# Reading Mutations in a Nanobody Against a Pseudomonas Hydrolase

The target is a putative hydrolase of the HAD superfamily from Pseudomonas.

Target sequence: MAIKAVFFDVGNTLMNFNYATLARCIPELQIEQLEKNGPPAWKKLNEVLEKARTEGAHVDVLRWLLKELLHELGQPALIEELIERTNTGSLWSSINHDAREAIGGLKAAGISTAVISNADGKVQELLEDNGWAGTFDFVIDSGLVGVSKPSVEIFNIGLDKAGLDASQVLYVGDLPAVDVYGAQAAGISPVLYDPHDQYDAHWCASTRHDRRAYHRITHMNQLVPLVSLLNG

Starting nanobody, numbered sequentially along the chain: EVQLVESGGGVVQPGGSLRLSCAASGSISSKTVRAWYRQAPGKQRELVALITPHGKTNSADSVKGRFTISRVNAKDTVYLQMNSLRPEDTALYYCYMLRLDPYYLRDYWGQGTLVTVSS

In silico complex, binder last:
Amino acid sequence: MAIKAVFFDVGNTLMNFNYATLARCIPELQIEQLEKNGPPAWKKLNEVLEKARTEGAHVDVLRWLLKELLHELGQPALIEELIERTNTGSLWSSINHDAREAIGGLKAAGISTAVISNADGKVQELLEDNGWAGTFDFVIDSGLVGVSKPSVEIFNIGLDKAGLDASQVLYVGDLPAVDVYGAQAAGISPVLYDPHDQYDAHWCASTRHDRRAYHRITHMNQLVPLVSLLNG
Amino acid sequence: EVQLVESGGGVVQPGGSLRLSCAASGSISSKTVRAWYRQAPGKQRELVALITPHGKTNSADSVKGRFTISRVNAKDTVYLQMNSLRPEDTALYYCYMLRLDPYYLRDYWGQGTLVTVSS
């Protein structure tokens, strides 16, 4: 069936984690080092999330990430201080302008756009405050609906709101354990957004048995051409 | 390895026309999406027009009715006919190709050709 809609994650897809926020709170941190260490930390978090899912464990994503980024400082109390001194808006304050351009292209091609995000109930406010007002047909926030990725249920809420079959939708996200796994379980074709090229051919080849089940882009400008190629 | 070579850029007055071309070198199949992107100073790169393997086209709203993309698969070449040019069309124009291999996407970019629309 033809692709009619693209659903997006927010974190590190539409809004990037802002390492400058951490550096402003902790004088000992150098933003250059945080930016260098960030992408590998997110990839390691994905492995932690895969293990946690198979073992039925919970991961506090923010605390885990801060521990990984700050472990060389040897000051565990800083993590709790950072959590108290920051919020979703300050941590997720870097707009992905390439995604904004790609979404403009999707809309011009008649493709609907929407959001499904694991968040704290305030992701629509975050999007509106950062120039995304009116962009998406709907925004699903796990904190408001009470279910989260990778559960099939949150994706089914999105399909119901869109009035579409799963085969008509792509889901774009950055974490395979959450975004790829969850979309596949719901019958939605995932598109892994991998701007740092950390999930190379080995990962893609080892986890795909059918090229229809999974796509990977390293830049958002590949997204409109991908939809066009799939729709022939 | 596929290489894309653009030609046809230049300086033109408002209301004028240009035709860009992009030849692909290397062994390619006709089952690709071909496209033109542009980037004006200080702006993000944006899609201008694309053409599917079966000849379906799509264009940005800002260029609809003025720009036409076409392809000649026997020559592995795509064209962008740009009519009624405006100063806001001034940009570096990039040829683009997307193909799907068995396991992941592969894309290719040209080096860009400059289009300047000025009095």

All structures and binding outcomes here come from computed models of the complex, not from measurements.

## Candidate 1

Q: Predict the consequence of the CDR3 mutation L105F for target engagement.

A: Probably much weaker engagement, so the starting design remains the baseline. The binder's Leu105 rests against target Leu226. With phenylalanine there, the complex cannot be modelled reliably, perhaps because the rigid ring needs more room than this spot offers.

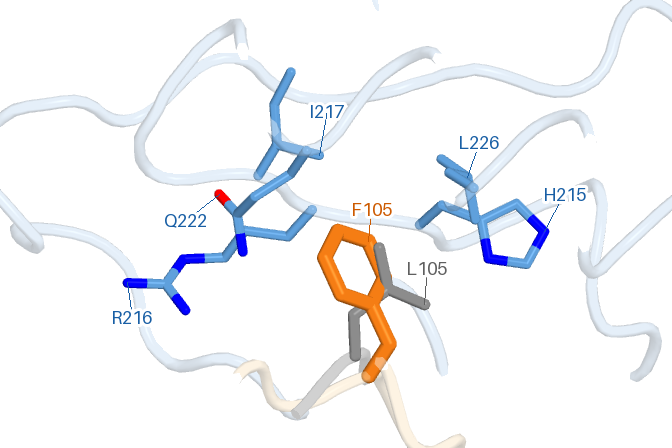
L105F near target Gln222 and Leu226, with the old side chain gray, the new one orange and target residues blue. Here and below, any dashes link polar atoms that lie close in one sampled model; the text counts only contacts that most of the models share.

## Candidate 2

Q: Should P102G, in CDR3, go into the affinity-maturation round?

A: Yes; it is predicted to boost binding greatly and becomes the baseline. Pro102 has no consistent contact, and glycine only grazes target His215. The gains lie next door: binder Leu100 now meets target Leu226 and Leu229, and binder Tyr103 reaches target Ala213. Removing proline's backbone constraint plausibly lets the loop settle onto the target.

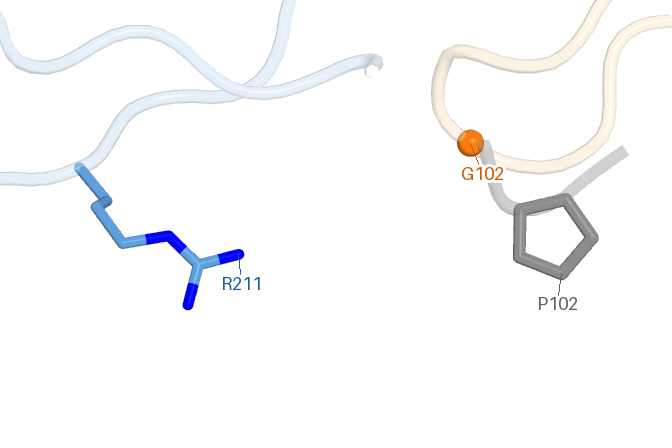
P102G beside target Arg211.

## Candidate 3

Q: Might the Y104L, L105V variant of CDR3 be expected to bind the target more poorly?

A: No; it should bind better, and both mutations join the baseline. Tyr104 has no stable contact by this stage, whereas leucine brushes target Ala201, His202 and Ala205. Val105 keeps the contact with target Leu226, and binder Leu98 gains target Gln222. Smaller hydrophobic side chains may seat the loop more comfortably, though neither mutation can be credited alone.

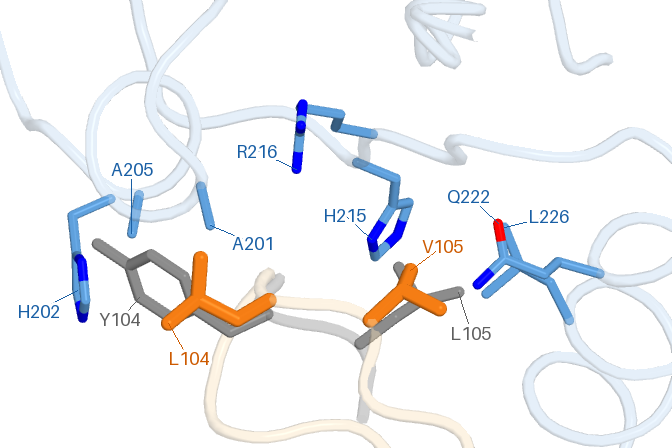
Y104L and L105V with target Ala201, His202, Ala205 and Leu226.

## Candidate 4

Q: Hypothetically, would K31H in CDR1 plus L50G in CDR2 make this binder worse at binding the target or better?

A: Worse, according to the prediction, so the baseline stands. His31 sits more firmly against target Leu229 than lysine does, but Gly50 gives up leucine's contact with target Ser228. Hydrogen bonds from binder Tyr37 to the backbone of target Asn221, and from binder Gln44 to target Asp98, also vanish. The space left by glycine is a plausible cause.

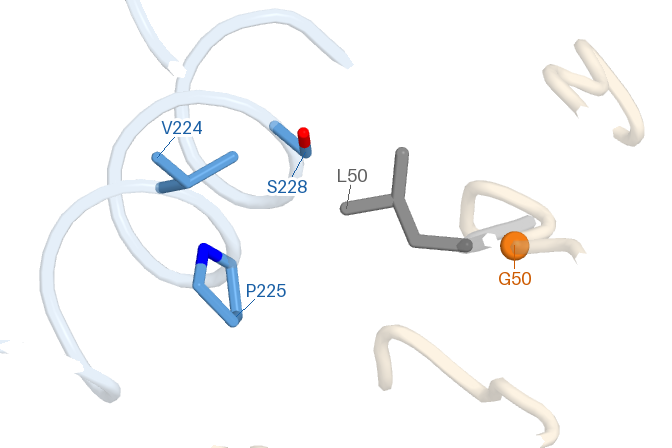
L50G facing target Val224, Pro225 and Ser228.

## Candidate 5

Q: Predict the consequence of L104Q, in CDR3, for target engagement.

A: Probably little change in engagement, and the baseline keeps leucine. Leu104 lightly touches target Ala201, His202 and Ala205, while glutamine grazes only Ala201. Tolerance of a polar replacement suggests that this position lies at the rim of the interface and contributes little.

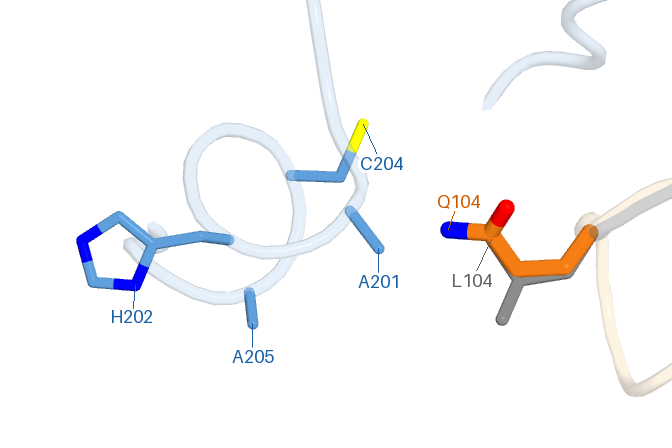
L104Q near target Ala201, His202 and Ala205.

## Candidate 6

Q: Should the CDR3 pair L98Y and L100Y go into the affinity-maturation round?

A: No; it is predicted to undermine binding severely. In the baseline, binder Leu98 lies against target Gln222, Pro225, Leu226 and Leu229, and binder Leu100 against target His215, Leu226 and Leu229. The double mutant yields no trustworthy docking arrangement. This largely hydrophobic patch may lack room for bulky, polar-tipped rings, though either mutation could be responsible.

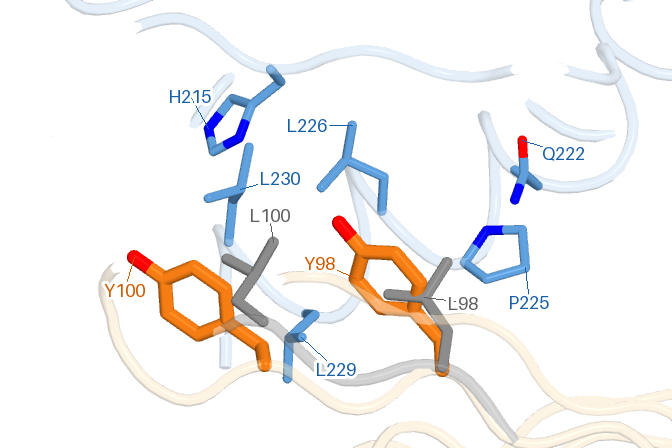
L98Y and L100Y laid onto the baseline pose, near target His215, Pro225, Leu226 and Leu229.

## Candidate 7

Q: Might a variant with V33A in CDR1 and N58V in CDR2 be expected to bind the target more poorly?

A: No; it should bind better, and it becomes the baseline. Val33 contacts target Pro225, Ser228 and Leu229, while alanine keeps only Pro225. Val58 adds target Ala108 to asparagine's contact with Ala109, a sensible match of nonpolar surfaces. Binder Leu50 gains target Val224 and Pro225, and binder Tyr103 gains target Ala205, although binder Leu98 loses target Leu229. Trimming position 33 may allow a closer fit, but the two effects cannot be separated.

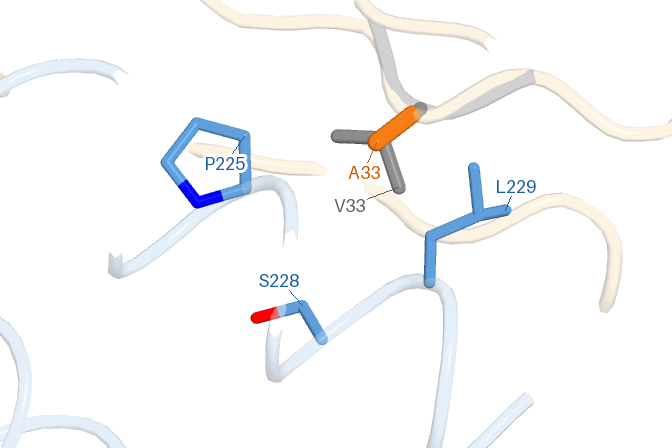
V33A beside target Pro225, Ser228 and Leu229.

## Candidate 8

Q: Hypothetically, would L50Y and V58L, both in CDR2, make this binder worse at binding the target or better?

A: Much worse in the model, so neither is kept. Tyr50 retains target Val224 and Ser228 but trades Pro225 for Ala109, while Leu58 touches the same target alanines as valine. Binder Gln44 loses its hold on target Asp98 and Glu101. Despite a new hydrogen bond from binder His54 to the backbone of target Gly232, the added bulk may unseat the framework.

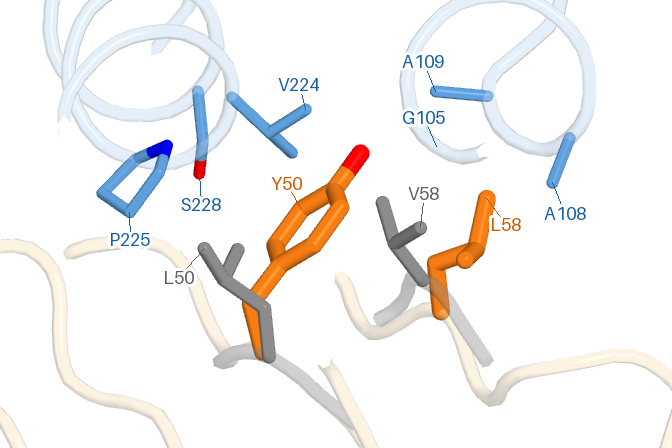
L50Y and V58L with target Ala108, Ala109, Val224, Pro225 and Ser228.

## Candidate 9

Q: Predict the consequence of T32L in CDR1 with L50T in CDR2 for target engagement.

A: Probably weaker engagement, leaving the baseline unchanged. Binder position 32 only skims target Leu229 either way. Thr50 loses target Pro225 and makes faint contact with Val224 and Ser228, all of which leucine covers well. With the glycine and tyrosine variants, this suggests that position 50 prefers a medium-sized hydrophobic residue, although each came with a second mutation.

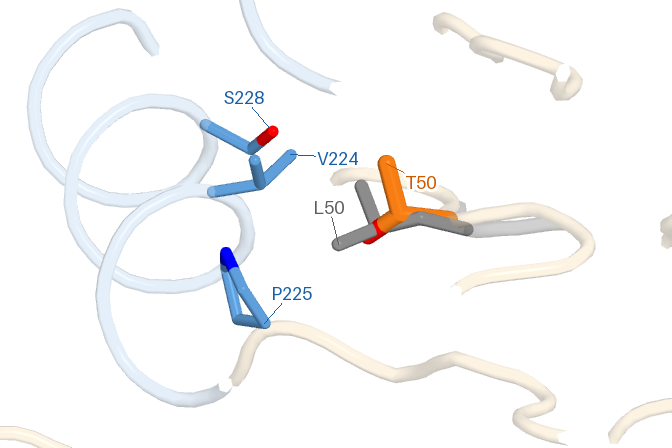
L50T facing target Val224, Pro225 and Ser228.

## Candidate 10

Q: Should Y96L, at the base of CDR3, go into the affinity-maturation round?

A: Optional; predicted binding is about the same, and the baseline keeps tyrosine. Both side chains lean on target Pro225, so the aromatic ring appears dispensable. Nearby contacts reshuffle: binder Gln44 loses target Asp98 and Glu101, while binder Glu46 and the backbone of binder Leu47 pick up Glu101.

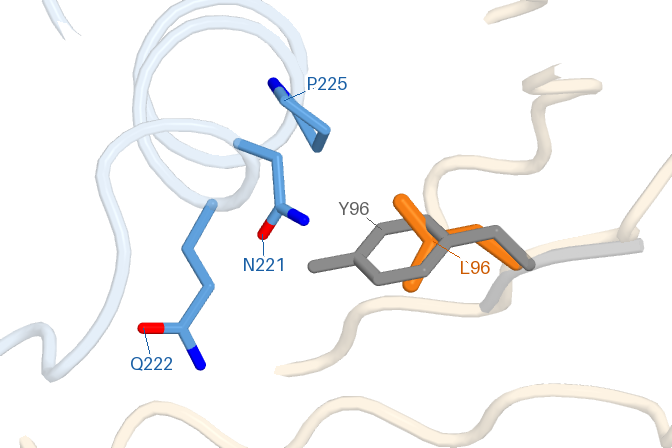
Y96L near target Asn221, Gln222 and Pro225.

## Candidate 11

Q: Might the CDR3 variant Y96S, L100P be expected to bind the target more poorly?

A: Yes, far poorer binding is expected, and both are discarded. No dependable model of the complex emerges. Serine is probably too small to replace binder Tyr96 against target Pro225, while proline could distort the loop and forfeit binder Leu100's contacts with target His215, Leu226 and Leu229. Either might be enough.

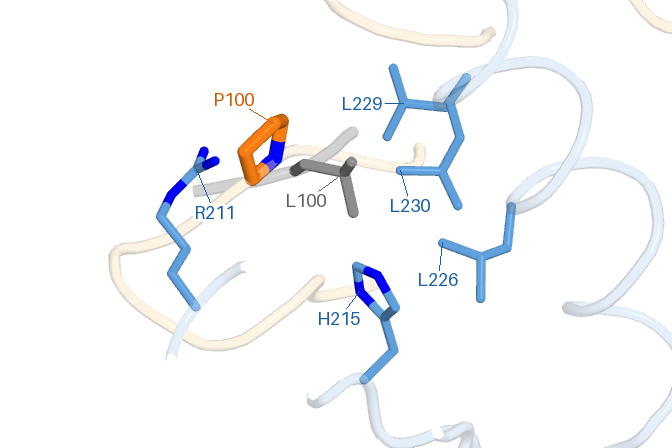
L100P with target His215, Leu226 and Leu229.

## Candidate 12

Q: Hypothetically, would L98S, in CDR3, make this binder worse at binding the target or better?

A: Much worse, by prediction, so Leu98 stays. Leucine nestles among target Gln222, Pro225 and Leu226, whereas serine merely brushes Pro225 and Leu229. Binder Leu47 and Thr52 lose packing too, and new contacts elsewhere do not compensate. Because this mutation comes alone, it is good evidence that position 98 needs to fill a hydrophobic site.

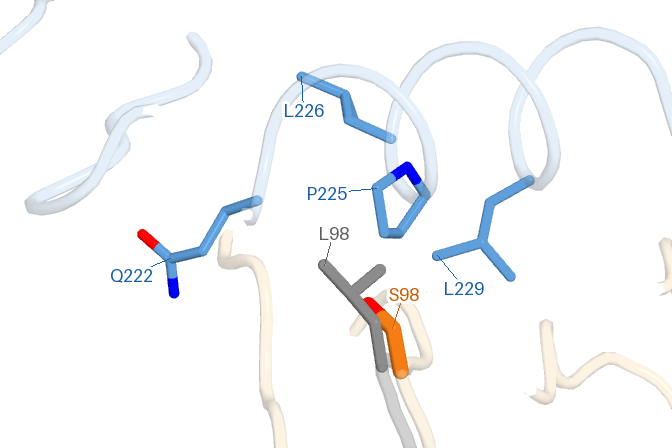
L98S among target Gln222, Pro225, Leu226 and Leu229.

## Candidate 13

Q: Predict the consequence of Y96R and L104M, both in CDR3, for target engagement.

A: Probably much weaker engagement, so the baseline holds. Arg96 leaves target Pro225 for Gln222 and Asn221, hydrogen-bonding to the latter, while binder Tyr37 loses its own bond to Asn221. Met104 keeps target Ala201 but swaps His202 and Ala205 for Arg216. Since position 104 tolerates glutamine, arginine is the likelier cause: its new bonds may come at the expense of existing contacts.

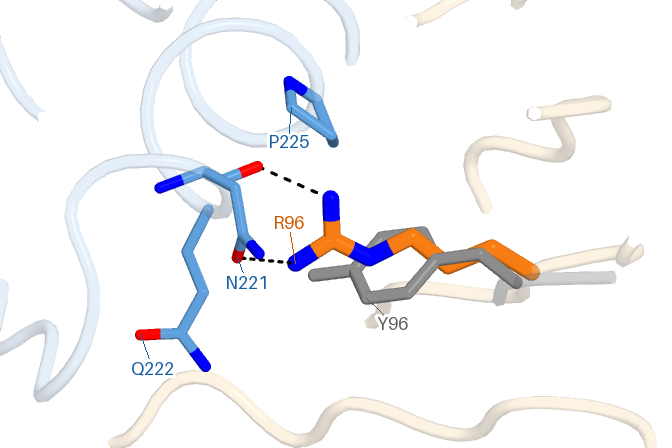
Y96R near target Asn221, Gln222 and Pro225.

## Candidate 14

Q: Should the CDR3 mutations G102D and D107Q go into the affinity-maturation round?

A: No; together they are predicted to weaken binding sharply. Asp102 grazes target His215 just as glycine does, but may restrict the loop. Gln107 still touches target Gln222 yet lacks aspartate's hydrogen bond to it. Binder Ala33 and Gln44 also lose contacts. Lost flexibility, the missing bond or both could explain the drop.

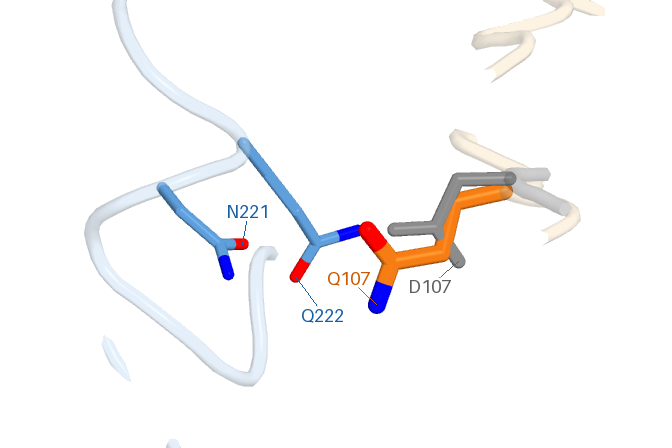
D107Q beside target Asn221 and Gln222.

## Candidate 15

Q: Might a variant with V58T in CDR2 and Y103T in CDR3 be expected to bind the target more poorly?

A: Yes, poorer binding is expected, and the baseline is retained. Thr58 keeps valine's contacts with target Ala108 and Ala109, though it is more polar. Thr103 preserves the backbone hydrogen bond to target His215 but cannot reach Ala205 and Tyr214 as tyrosine does. Losing the ring's broad coverage is a plausible explanation, though it is not tested alone.

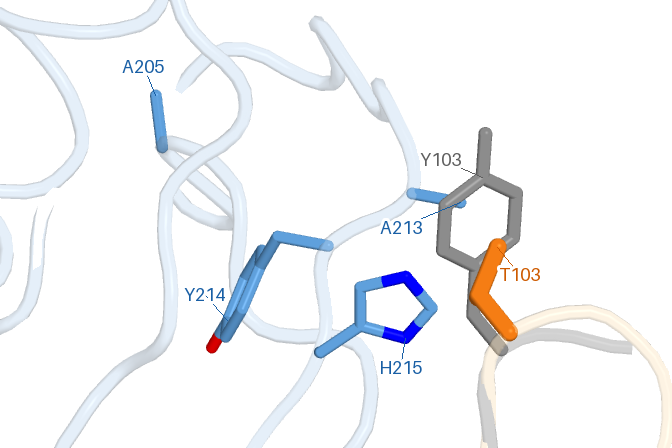
Y103T with target Ala205, Ala213, Tyr214 and His215.

## Candidate 16

Q: Hypothetically, would L98K, in CDR3, make this binder worse at binding the target or better?

A: Far worse in the prediction, so it is dropped. Leucine's contacts with target Gln222, Pro225 and Leu226 disappear, lysine finds no lasting partner, and the nanobody docks differently. Burying a charge here is probably too costly, which agrees with the hydrophobic preference suggested by serine.

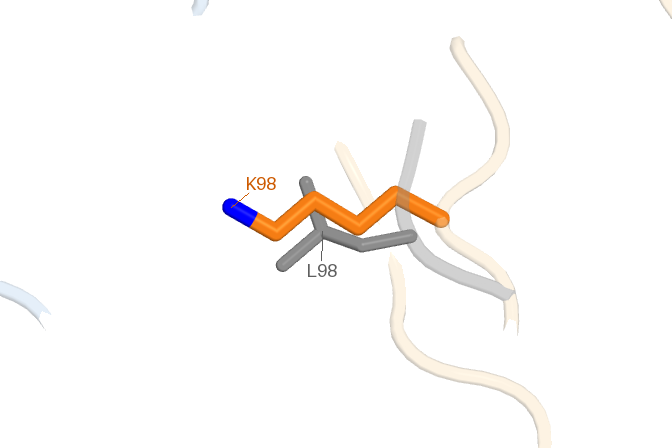
L98K with the old binder laid onto the new pose, where no target residue is close enough to draw.

## What the target wants

The best design is candidate 7, carrying V33A, N58V, P102G, Y104L and L105V. It has a confidently modelled interface and is predicted to bind far better than the starting nanobody.

Final sequence: EVQLVESGGGVVQPGGSLRLSCAASGSISSKTARAWYRQAPGKQRELVALITPHGKTVSADSVKGRFTISRVNAKDTVYLQMNSLRPEDTALYYCYMLRLDGYLVRDYWGQGTLVTVSS

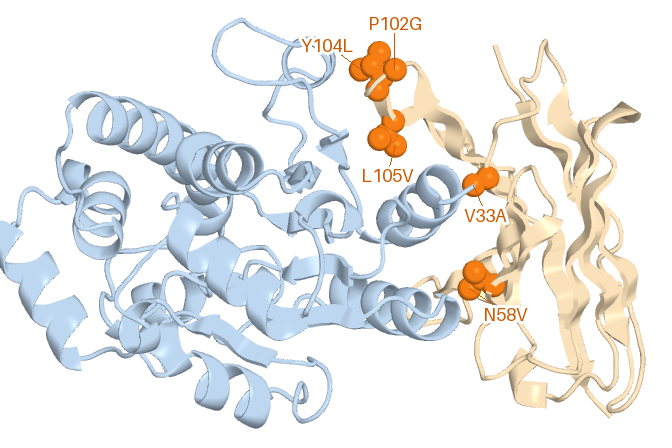
The final complex, with the target pale blue, the binder pale orange and side chains that differ from the start as orange spheres.

The predictions favor close hydrophobic packing along the target helix from Asn221 to Leu229. Binder Leu98 has the clearest support, with Leu50 and Leu100 backed by paired mutations. Binder position 96 accepts tyrosine or leucine against target Pro225. Glycine at 102 appears to help binder Leu100 and Tyr103 reach the target, with the Tyr103 ring spanning target Ala205 and Ala213 to His215.

Compact nonpolar residues at binder positions 33, 58 and 105 feature in the favored combinations, while 104 is more permissive. The models also support keeping the hydrogen bonds from binder Tyr37 to the backbone of target Asn221 and from binder Asp107 to target Gln222.

They disfavor proline at 102, phenylalanine at 105, and serine or lysine at 98. Less certainly, they argue against shrinking or enlarging position 50, placing tyrosines at 98 and 100, and putting arginine at 96.